# Substitutions in a minibinder against a Brevibacillus reuszeri thioredoxin family protein

Target, a thioredoxin family protein from Brevibacillus reuszeri: MSNGTIIEMSASNFREIVSNRKMTLINFTEASGTSKELEQVLQGMAQELSDRYVIGNLDVHQSLENKKLVYDYGVMDVPTLLLFFDGVLIKKIKGRTLEDLRGELSGKNWWDLK

Starting binder: SVVEELYRILKALARIYEAVNRARGEYVYVNPGGSKRVKELFEKIEDALSELLIEVLNAMMEEEEAEED

Here is the predicted structure of the unmutated complex.
Amino acid sequence: MSNGTIIEMSASNFREIVSNRKMTLINFTEASGTSKELEQVLQGMAQELSDRYVIGNLDVHQSLENKKLVYDYGVMDVPTLLLFFDGVLIKKIKGRTLEDLRGELSGKNWWDLK
Amino acid sequence: SVVEELYRILKALARIYEAVNRARGEYVYVNPGGSKRVKELFEKIEDALSELLIEVLNAMMEEEEAEED
């Protein structure tokens, strides 16, 4: 459950958190790997869209188990945003700017940021 | 119902998408200087599968809204 904050995720809680009927957006990243701009967008989504999104952050270096998720989902570089619906991956987003992220996430079908 | 059929299709496509993602991860691991063409083909397949997943998800969500009315 999102309470208006970004959830710290790991391999141990990953399956539980992504298994929901809302969208789960997970930032696969590393220490200092997430720009201030991206962090602010993710924080805003967590605060403003908690009824539709669960926002998570996962440090790929925190454990071997976290690194296994990187291989399982074919994450080639960080940061990479992985979008899940009901336990399954539906998109990988490699946004490095606010415009890239807004372009990938803005849409009228199933996530509406306006 | 149409929603249940679309959900089954979504899950089936998701299994394929995850398998392709894992295969790409393994390929890069064993071949860090691997073929540019192979990497490009992985990316095309992943993009196409993601687009298809999104279209099925959108169709499912539209049908759910109609059934709630």
């Amino acid at each position: 459950m999102s309470n208006g904050t970004i959830i710290e995720m790991s391999a141990s809680n990953f399956r539980e958190i992504v298994s929901n009927r809302k969208m789960t957006l997970i930032n696969f990243t590393e220490a200092s790997g997430t720009s201030k701009e991206l962090e602010q967008v993710l924080q805003g989504m967590a605060q403003e869209l908690s009824d539709r999104y669960v926002i998570g952050n996962l440090d790929v270096h925190q454990s071997l188990e976290n690194k296994k998720l990187v291989y399982d989902y074919g994450v080639m570089d960080v940061p990479t945003l992985l979008l899940f619906f009901d336990g399954v991956l539906i998109k990988k987003i490699k946004g490095r700017t606010l415009e890239d992220l807004r372009g990938e996430l803005s849409g009228k079908n199933w996530w509406d940021l306006k | 119902s149409v929603v249940e059929e679309l959900y089954r299709i979504l899950k089936a496509l998701a299994r394929i998408y995850e398998a392709v993602n894992r295969a790409r991860g393994e390929y890069v691991y064993v071949n860090p200087g691997g073929s540019k063409r192979v990497k490009e083909l992985f990316e095309k397949i992943e993009d196409a599968l993601s687009e298809l997943l999104i279209e099925v998800l959108n169709a499912m969500m539209e049908e759910e809204e109609a059934e709630e009315d």

Nothing here was measured: both the structures and the effects on binding are computed predictions.

## Y17R

What does Y17R, in the binder's first helix, do to binding?

Prediction: Affinity is predicted to fall sharply. The tyrosine lies across the target's strand residues L89, I90 and K91. Arginine reaches only L89, hydrogen-bonding to its backbone, and binder E18 loses its own bond to that backbone. A flexible, charged chain seems a poor replacement for the broad ring.

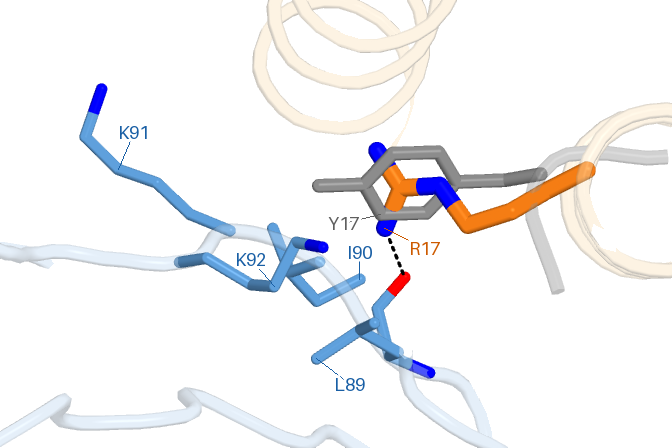
Y17R beside target L89, I90, K91 and K92, with the old side chain gray, the new one orange and target residues blue. These views use one predicted model apiece and draw its polar contacts as dashes; some don't hold up in repeat predictions, and the text doesn't count them.

## Y17N

How does Y17N compare with the parent sequence?

Prediction: Predicted affinity is lower. Asparagine hydrogen-bonds to the backbone of target L89 but is probably too short to cover the strand as tyrosine does. Binder E18 also loses contact with target Y73.

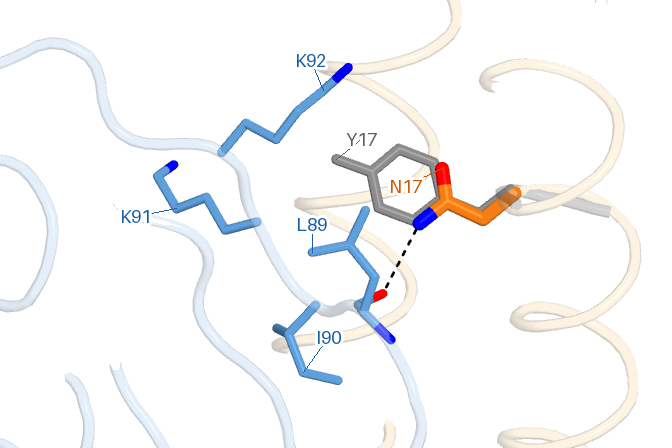
Y17N with target L89, I90, K91 and K92.

## I54L

What happens with I54L, in the binder's second helix?

Prediction: Predicted affinity is about the same. Isoleucine rests against target W110, and leucine adds I90 and K91, while binder N58 loses contact with target N109. Either hydrophobic shape appears to fit, and the parent sequence is kept.

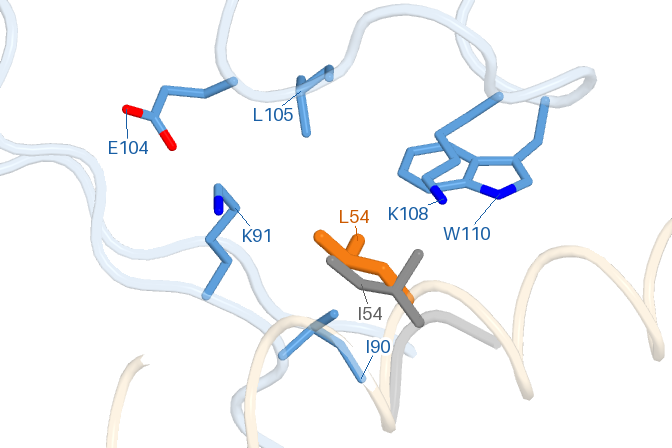
I54L with target I90, K91 and W110.

## G25W

Does G25W, in the first helix, change binding?

Prediction: There is little change in predicted affinity. Glycine only grazes target Y71, G74 and M76, whereas tryptophan sits firmly against them. Binder L10 and K11 lose contacts with target F85 and V88, which may offset the gain. The substitution is not kept.

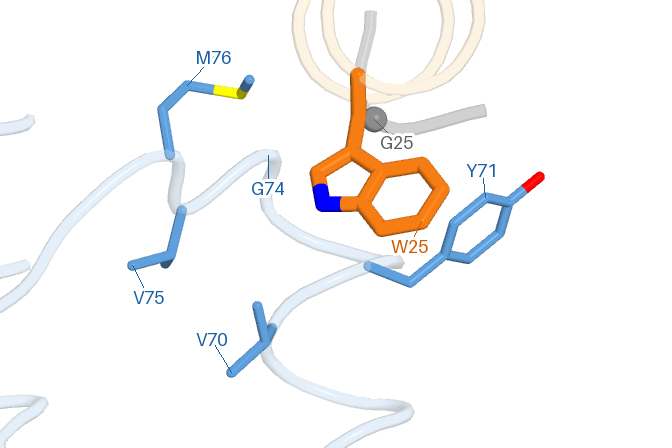
G25W with target Y71, G74 and M76.

## L10Y+L57F+N58M

How does a design with L10Y+L57F+N58M, spanning both helices, fare?

Prediction: Predicted affinity falls steeply, and the binder cannot be placed reliably. In the parent sequence, L10 and L57 both meet target F85, L57 also meets W110, and N58 touches N109. Larger rings might crowd F85, but no single substitution can be blamed.

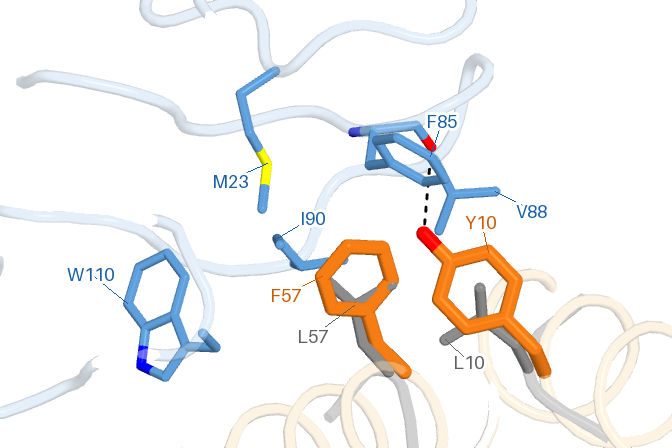
L57F and L10Y with target F85, V88, I90 and W110.

## R22A

What follows from R22A, in the first helix?

Prediction: Predicted affinity holds steady. Arginine forms a salt bridge with target D72, while the alanine design has a hydrogen bond between the two backbones instead. The charge pair appears dispensable, though the parent sequence retains R22.

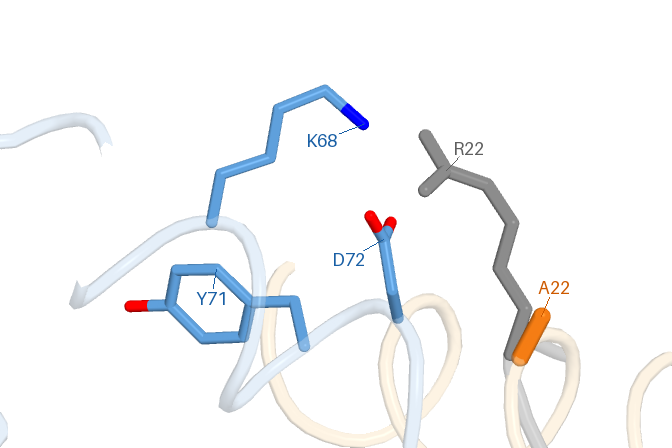
R22A with target Y71 and D72.

## Y17M

What is the effect of Y17M?

Prediction: The design has lower predicted affinity. Methionine only brushes target L89, giving up the tyrosine's contacts with I90 and K91, and binder E18 loses its hold on target Y73. Hydrophobic character alone does not seem to be enough here.

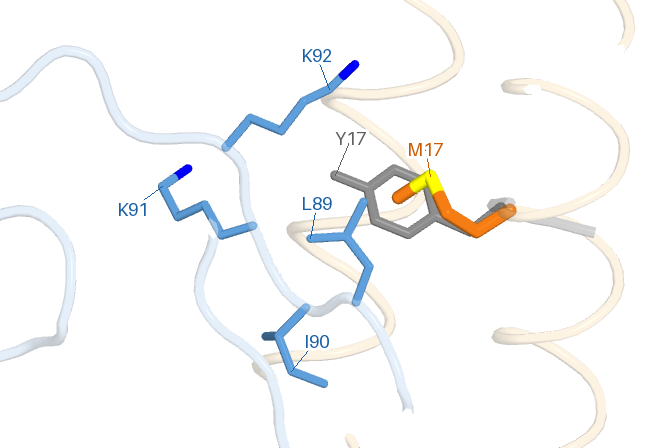
Y17M with target L89, I90 and K91.

## A14S

How does binding respond to A14S, in the first helix?

Prediction: Predicted affinity rises. Alanine touches target V88, whereas serine hydrogen-bonds to the backbone of L89. A small hydroxyl plausibly suits this exposed strand edge, satisfying a backbone group without adding much bulk. Binder Y7 and L10 take up contact with V88, and Y7 replaces K11 in bonding to the target's D86 backbone. A14S joins the parent sequence.

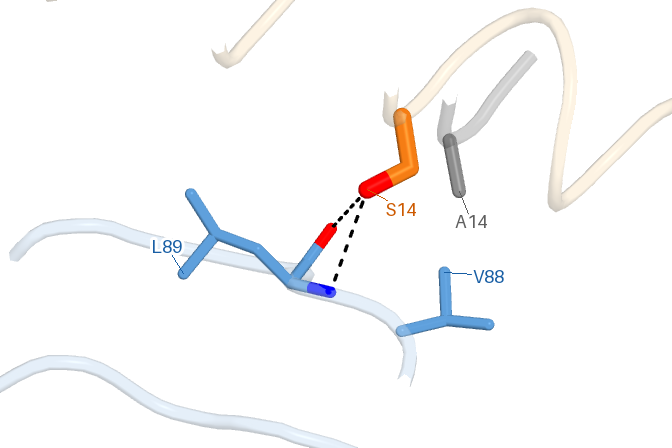
A14S with target V88 and L89.

## Y17G

With S14 in place, what does Y17G do?

Prediction: A large drop in affinity is predicted. In this parent sequence, Y17 covers target L89, I90 and K91 and also hydrogen-bonds to the K92 backbone. Glycine makes no lasting contact, and it may loosen the helix too.

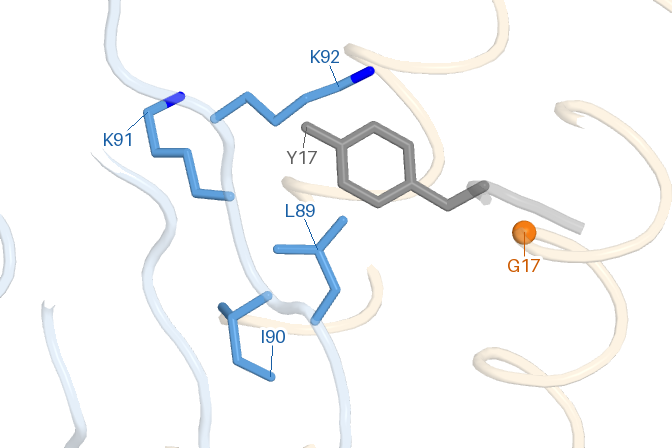
Y17G with target L89, I90, K91 and K92.

## N21W+G25F+V28N

What comes of N21W+G25F+V28N, toward the end of the first helix?

Prediction: Predicted affinity is much lower. W21 contacts target Y73, L82, L89 and K92, but the asparagine's hydrogen bond to K92 is gone, as is binder E46's salt bridge to it. F25 meets target Y71 and M76, while N28 has less contact with M76 than valine does. Lost polar partners for K92 may outweigh the added packing, though the substitutions cannot be separated.

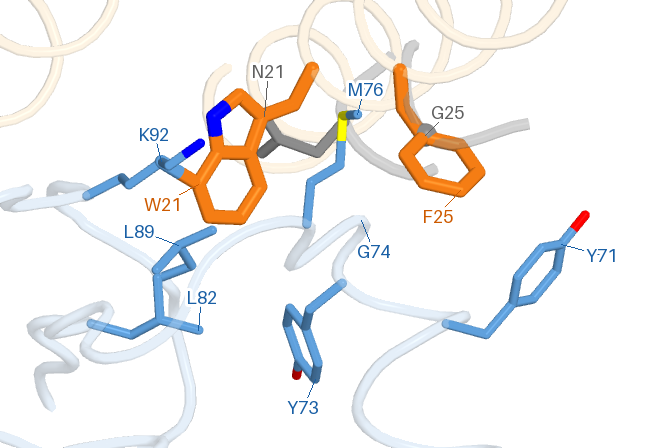
N21W and G25F with target Y71, Y73, M76 and K92.

## E26W+M61T+E62W

Does E26W+M61T+E62W shift binding?

Prediction: Affinity falls in the model. W26 leans on target Y71, which glutamate only skims, and hydrogen-bonds to D72. T61 gives up the methionine's contacts with target F85 and W110, and position 62 makes no lasting contact either way. Uncovering those aromatic residues is a plausible cost, but it is not tested alone.

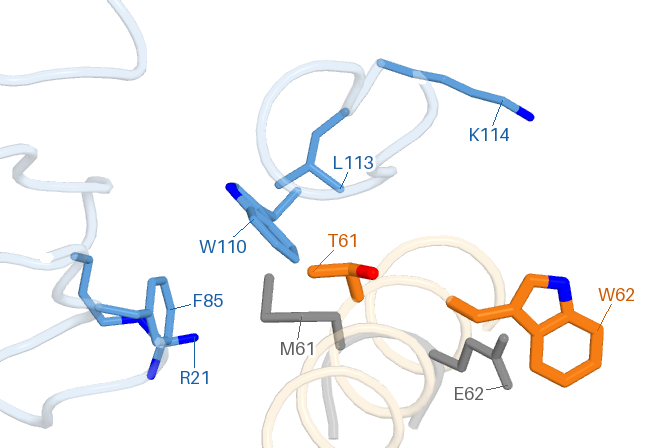
M61T and E62W with target F85 and W110.

## Y17N+R22P+Y29F

How does Y17N+R22P+Y29F compare?

Prediction: Predicted affinity is far lower, and the model finds no dependable arrangement for the complex. Y17N, already unfavorable alone, removes the ring covering the target strand. Proline may distort the helix where R22 meets target Y71 and D72. Binder Y29 has only a faint contact with target M76 to lose. Each substitution's share is unknown.

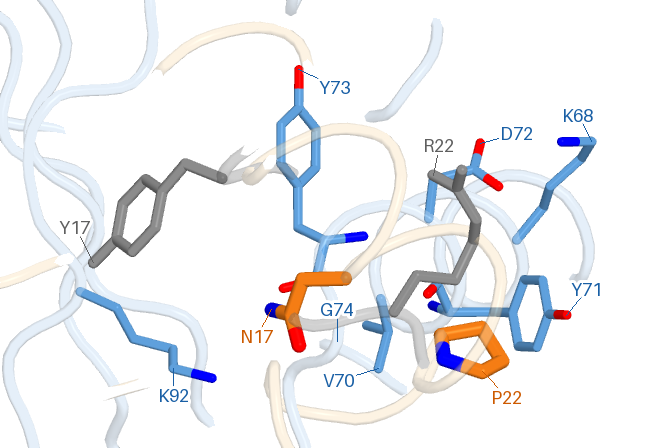
Y17N and R22P laid onto the parent sequence's pose, with target Y71, D72, Y73 and K92.

## R22I+E26M+E46N

What happens when the binder takes R22I+E26M+E46N?

Prediction: Predicted affinity drops substantially. I22 still touches target D72 but loses the arginine's hydrogen bond and its contact with Y71, which M26 now meets. Neutral N46 cannot keep the glutamate's salt bridge to target K92. That loss is a reasonable suspect, although all three substitutions could contribute.

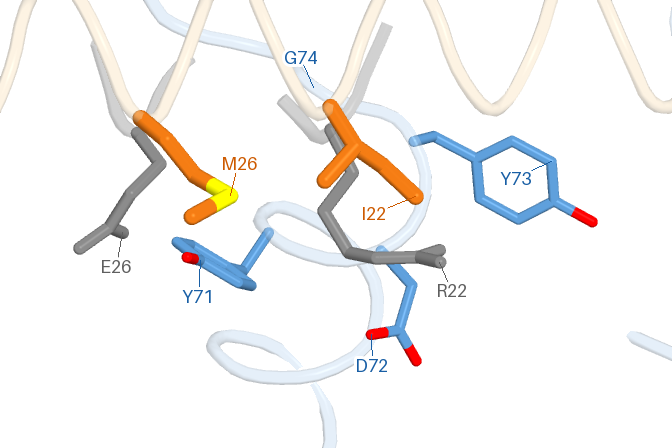
R22I and E26M with target Y71 and D72.

## E26A

What does E26A do on its own?

Prediction: It lowers predicted affinity. Glutamate only grazes target Y71, alanine has no lasting contact, and distant binder Y7 loses its packing against target D86. These small changes do not clearly explain the result.

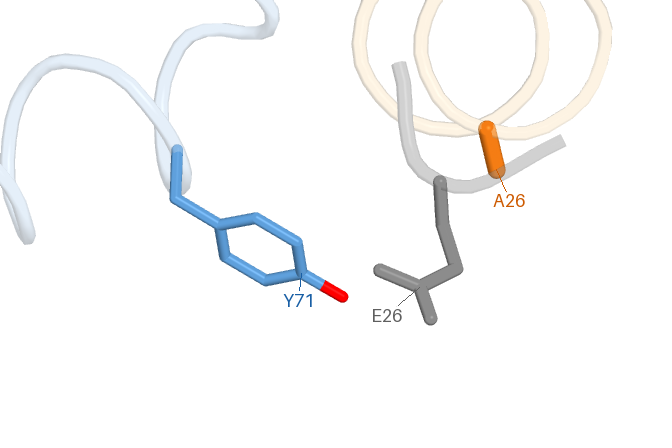
E26A with target Y71.

## Y7M+Y17F+L57H

Where does Y7M+Y17F+L57H leave the design?

Prediction: Its predicted affinity is much lower. M7 loses the tyrosine's hydrogen bond to the target's D86 backbone and only skims V88. F17 keeps target L89 but loses I90, K91 and the bond to K92. H57 retains the leucine's contacts and adds target M23, bringing a polar ring into a hydrophobic patch. Both tyrosine hydroxyls may matter, but neither is tested separately.

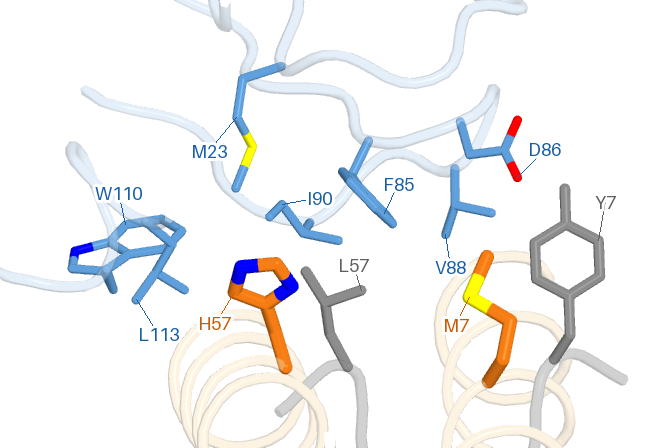
L57H and Y7M with target F85, D86, V88 and W110.

## E18I+G25Y+E40R

What is the result of E18I+G25Y+E40R?

Prediction: Predicted affinity is higher. I18 meets target Y73 and L89 as glutamate does, but without placing a charge against these largely nonpolar side chains. Y25 spreads over target Y71, G74, V75 and M76, where glycine hardly reaches. Position 40 has no lasting target contact before or after. Better hydrophobic coverage could explain the gain, but credit stays shared, especially as G25W alone changed little. All three enter the parent sequence.

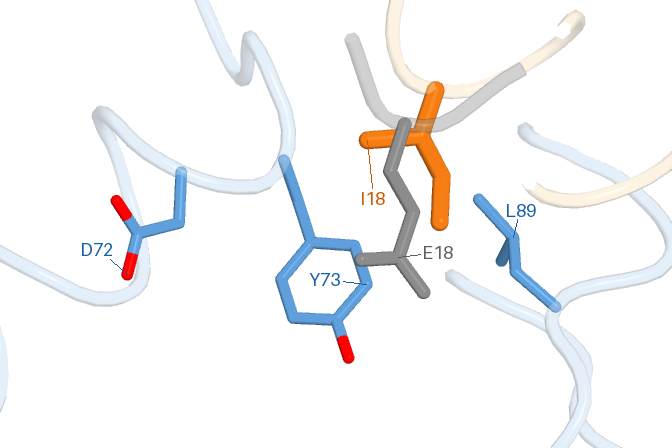
E18I with target D72, Y73 and L89.

## N58D

Does N58D, in the second helix, alter binding?

Prediction: Predicted affinity is essentially unchanged. Asparagine touches and hydrogen-bonds to target N109, while aspartate lies against K108 and bonds to W111. This loop seems to offer interchangeable polar partners, and N58 stays.

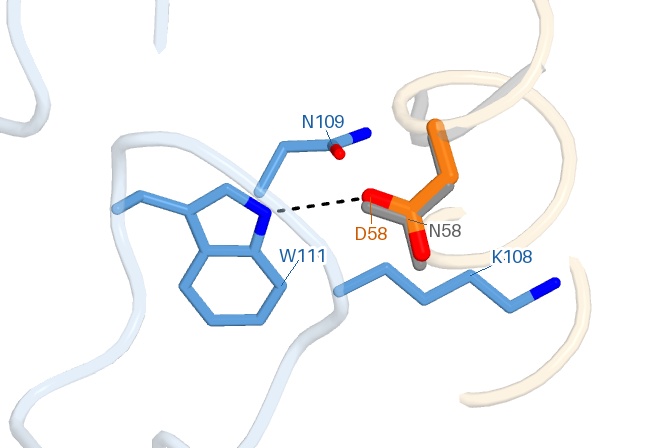
N58D with target K108, N109 and W111.

## I54V

How does the design respond to I54V?

Prediction: Predicted affinity stays level. In this parent sequence isoleucine contacts target W111, and the smaller valine meets W110 instead. As with leucine, the site appears tolerant of aliphatic side chains. I54 is retained.

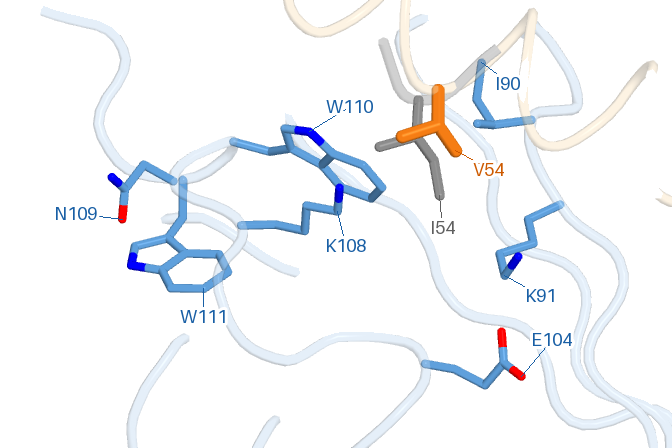
I54V with target W110 and W111.

## What the predictions favor

The best design carries A14S+E18I+G25Y+E40R, with higher predicted affinity than the start and a confidently modelled interface.

Final binder: SVVEELYRILKALSRIYIAVNRARYEYVYVNPGGSKRVKRLFEKIEDALSELLIEVLNAMMEEEEAEED

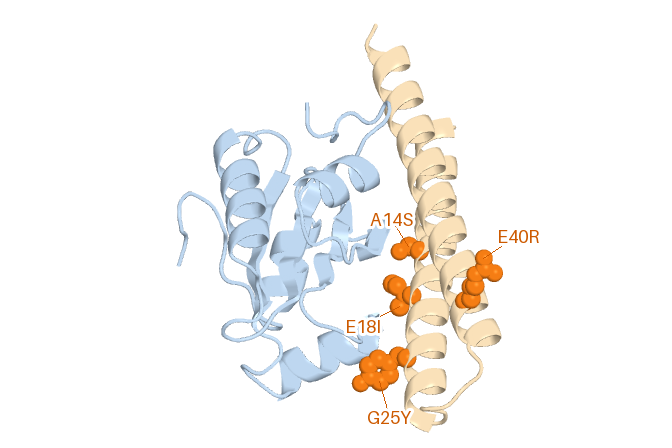
The final complex, with the target pale blue, the binder pale orange and side chains that differ from the start as orange spheres.

The predictions favor a binder that covers the target's V88 to K92 strand and hydrogen-bonds to its backbone. The clearest preferences are tyrosine at binder position 17, where arginine, asparagine, methionine and glycine all lower predicted affinity, and a small hydroxyl at 14. Binder Y7 and S50 add backbone bonds to target D86 and I90.

On one side, hydrophobic binder residues L10, L53, L57, M60 and M61 cover the patch around target F85, V88, I90 and W110. On the other, an aliphatic residue at 18 meets target Y73 and L89, and a ring at 25 covers Y71 and M76, though these two are favored only together with E40R. Target K92 appears to want polar and acidic partners, supplied by binder N21 and E46.

Binder position 54 tolerates isoleucine, leucine or valine, 58 asparagine or aspartate, and 22 alanine, while glutamate is preferred to alanine at 26. The predictions argue most firmly against replacing Y17. On evidence from combined substitutions only, they also discourage crowding or uncovering target F85, removing K92's partners and placing proline in the first helix.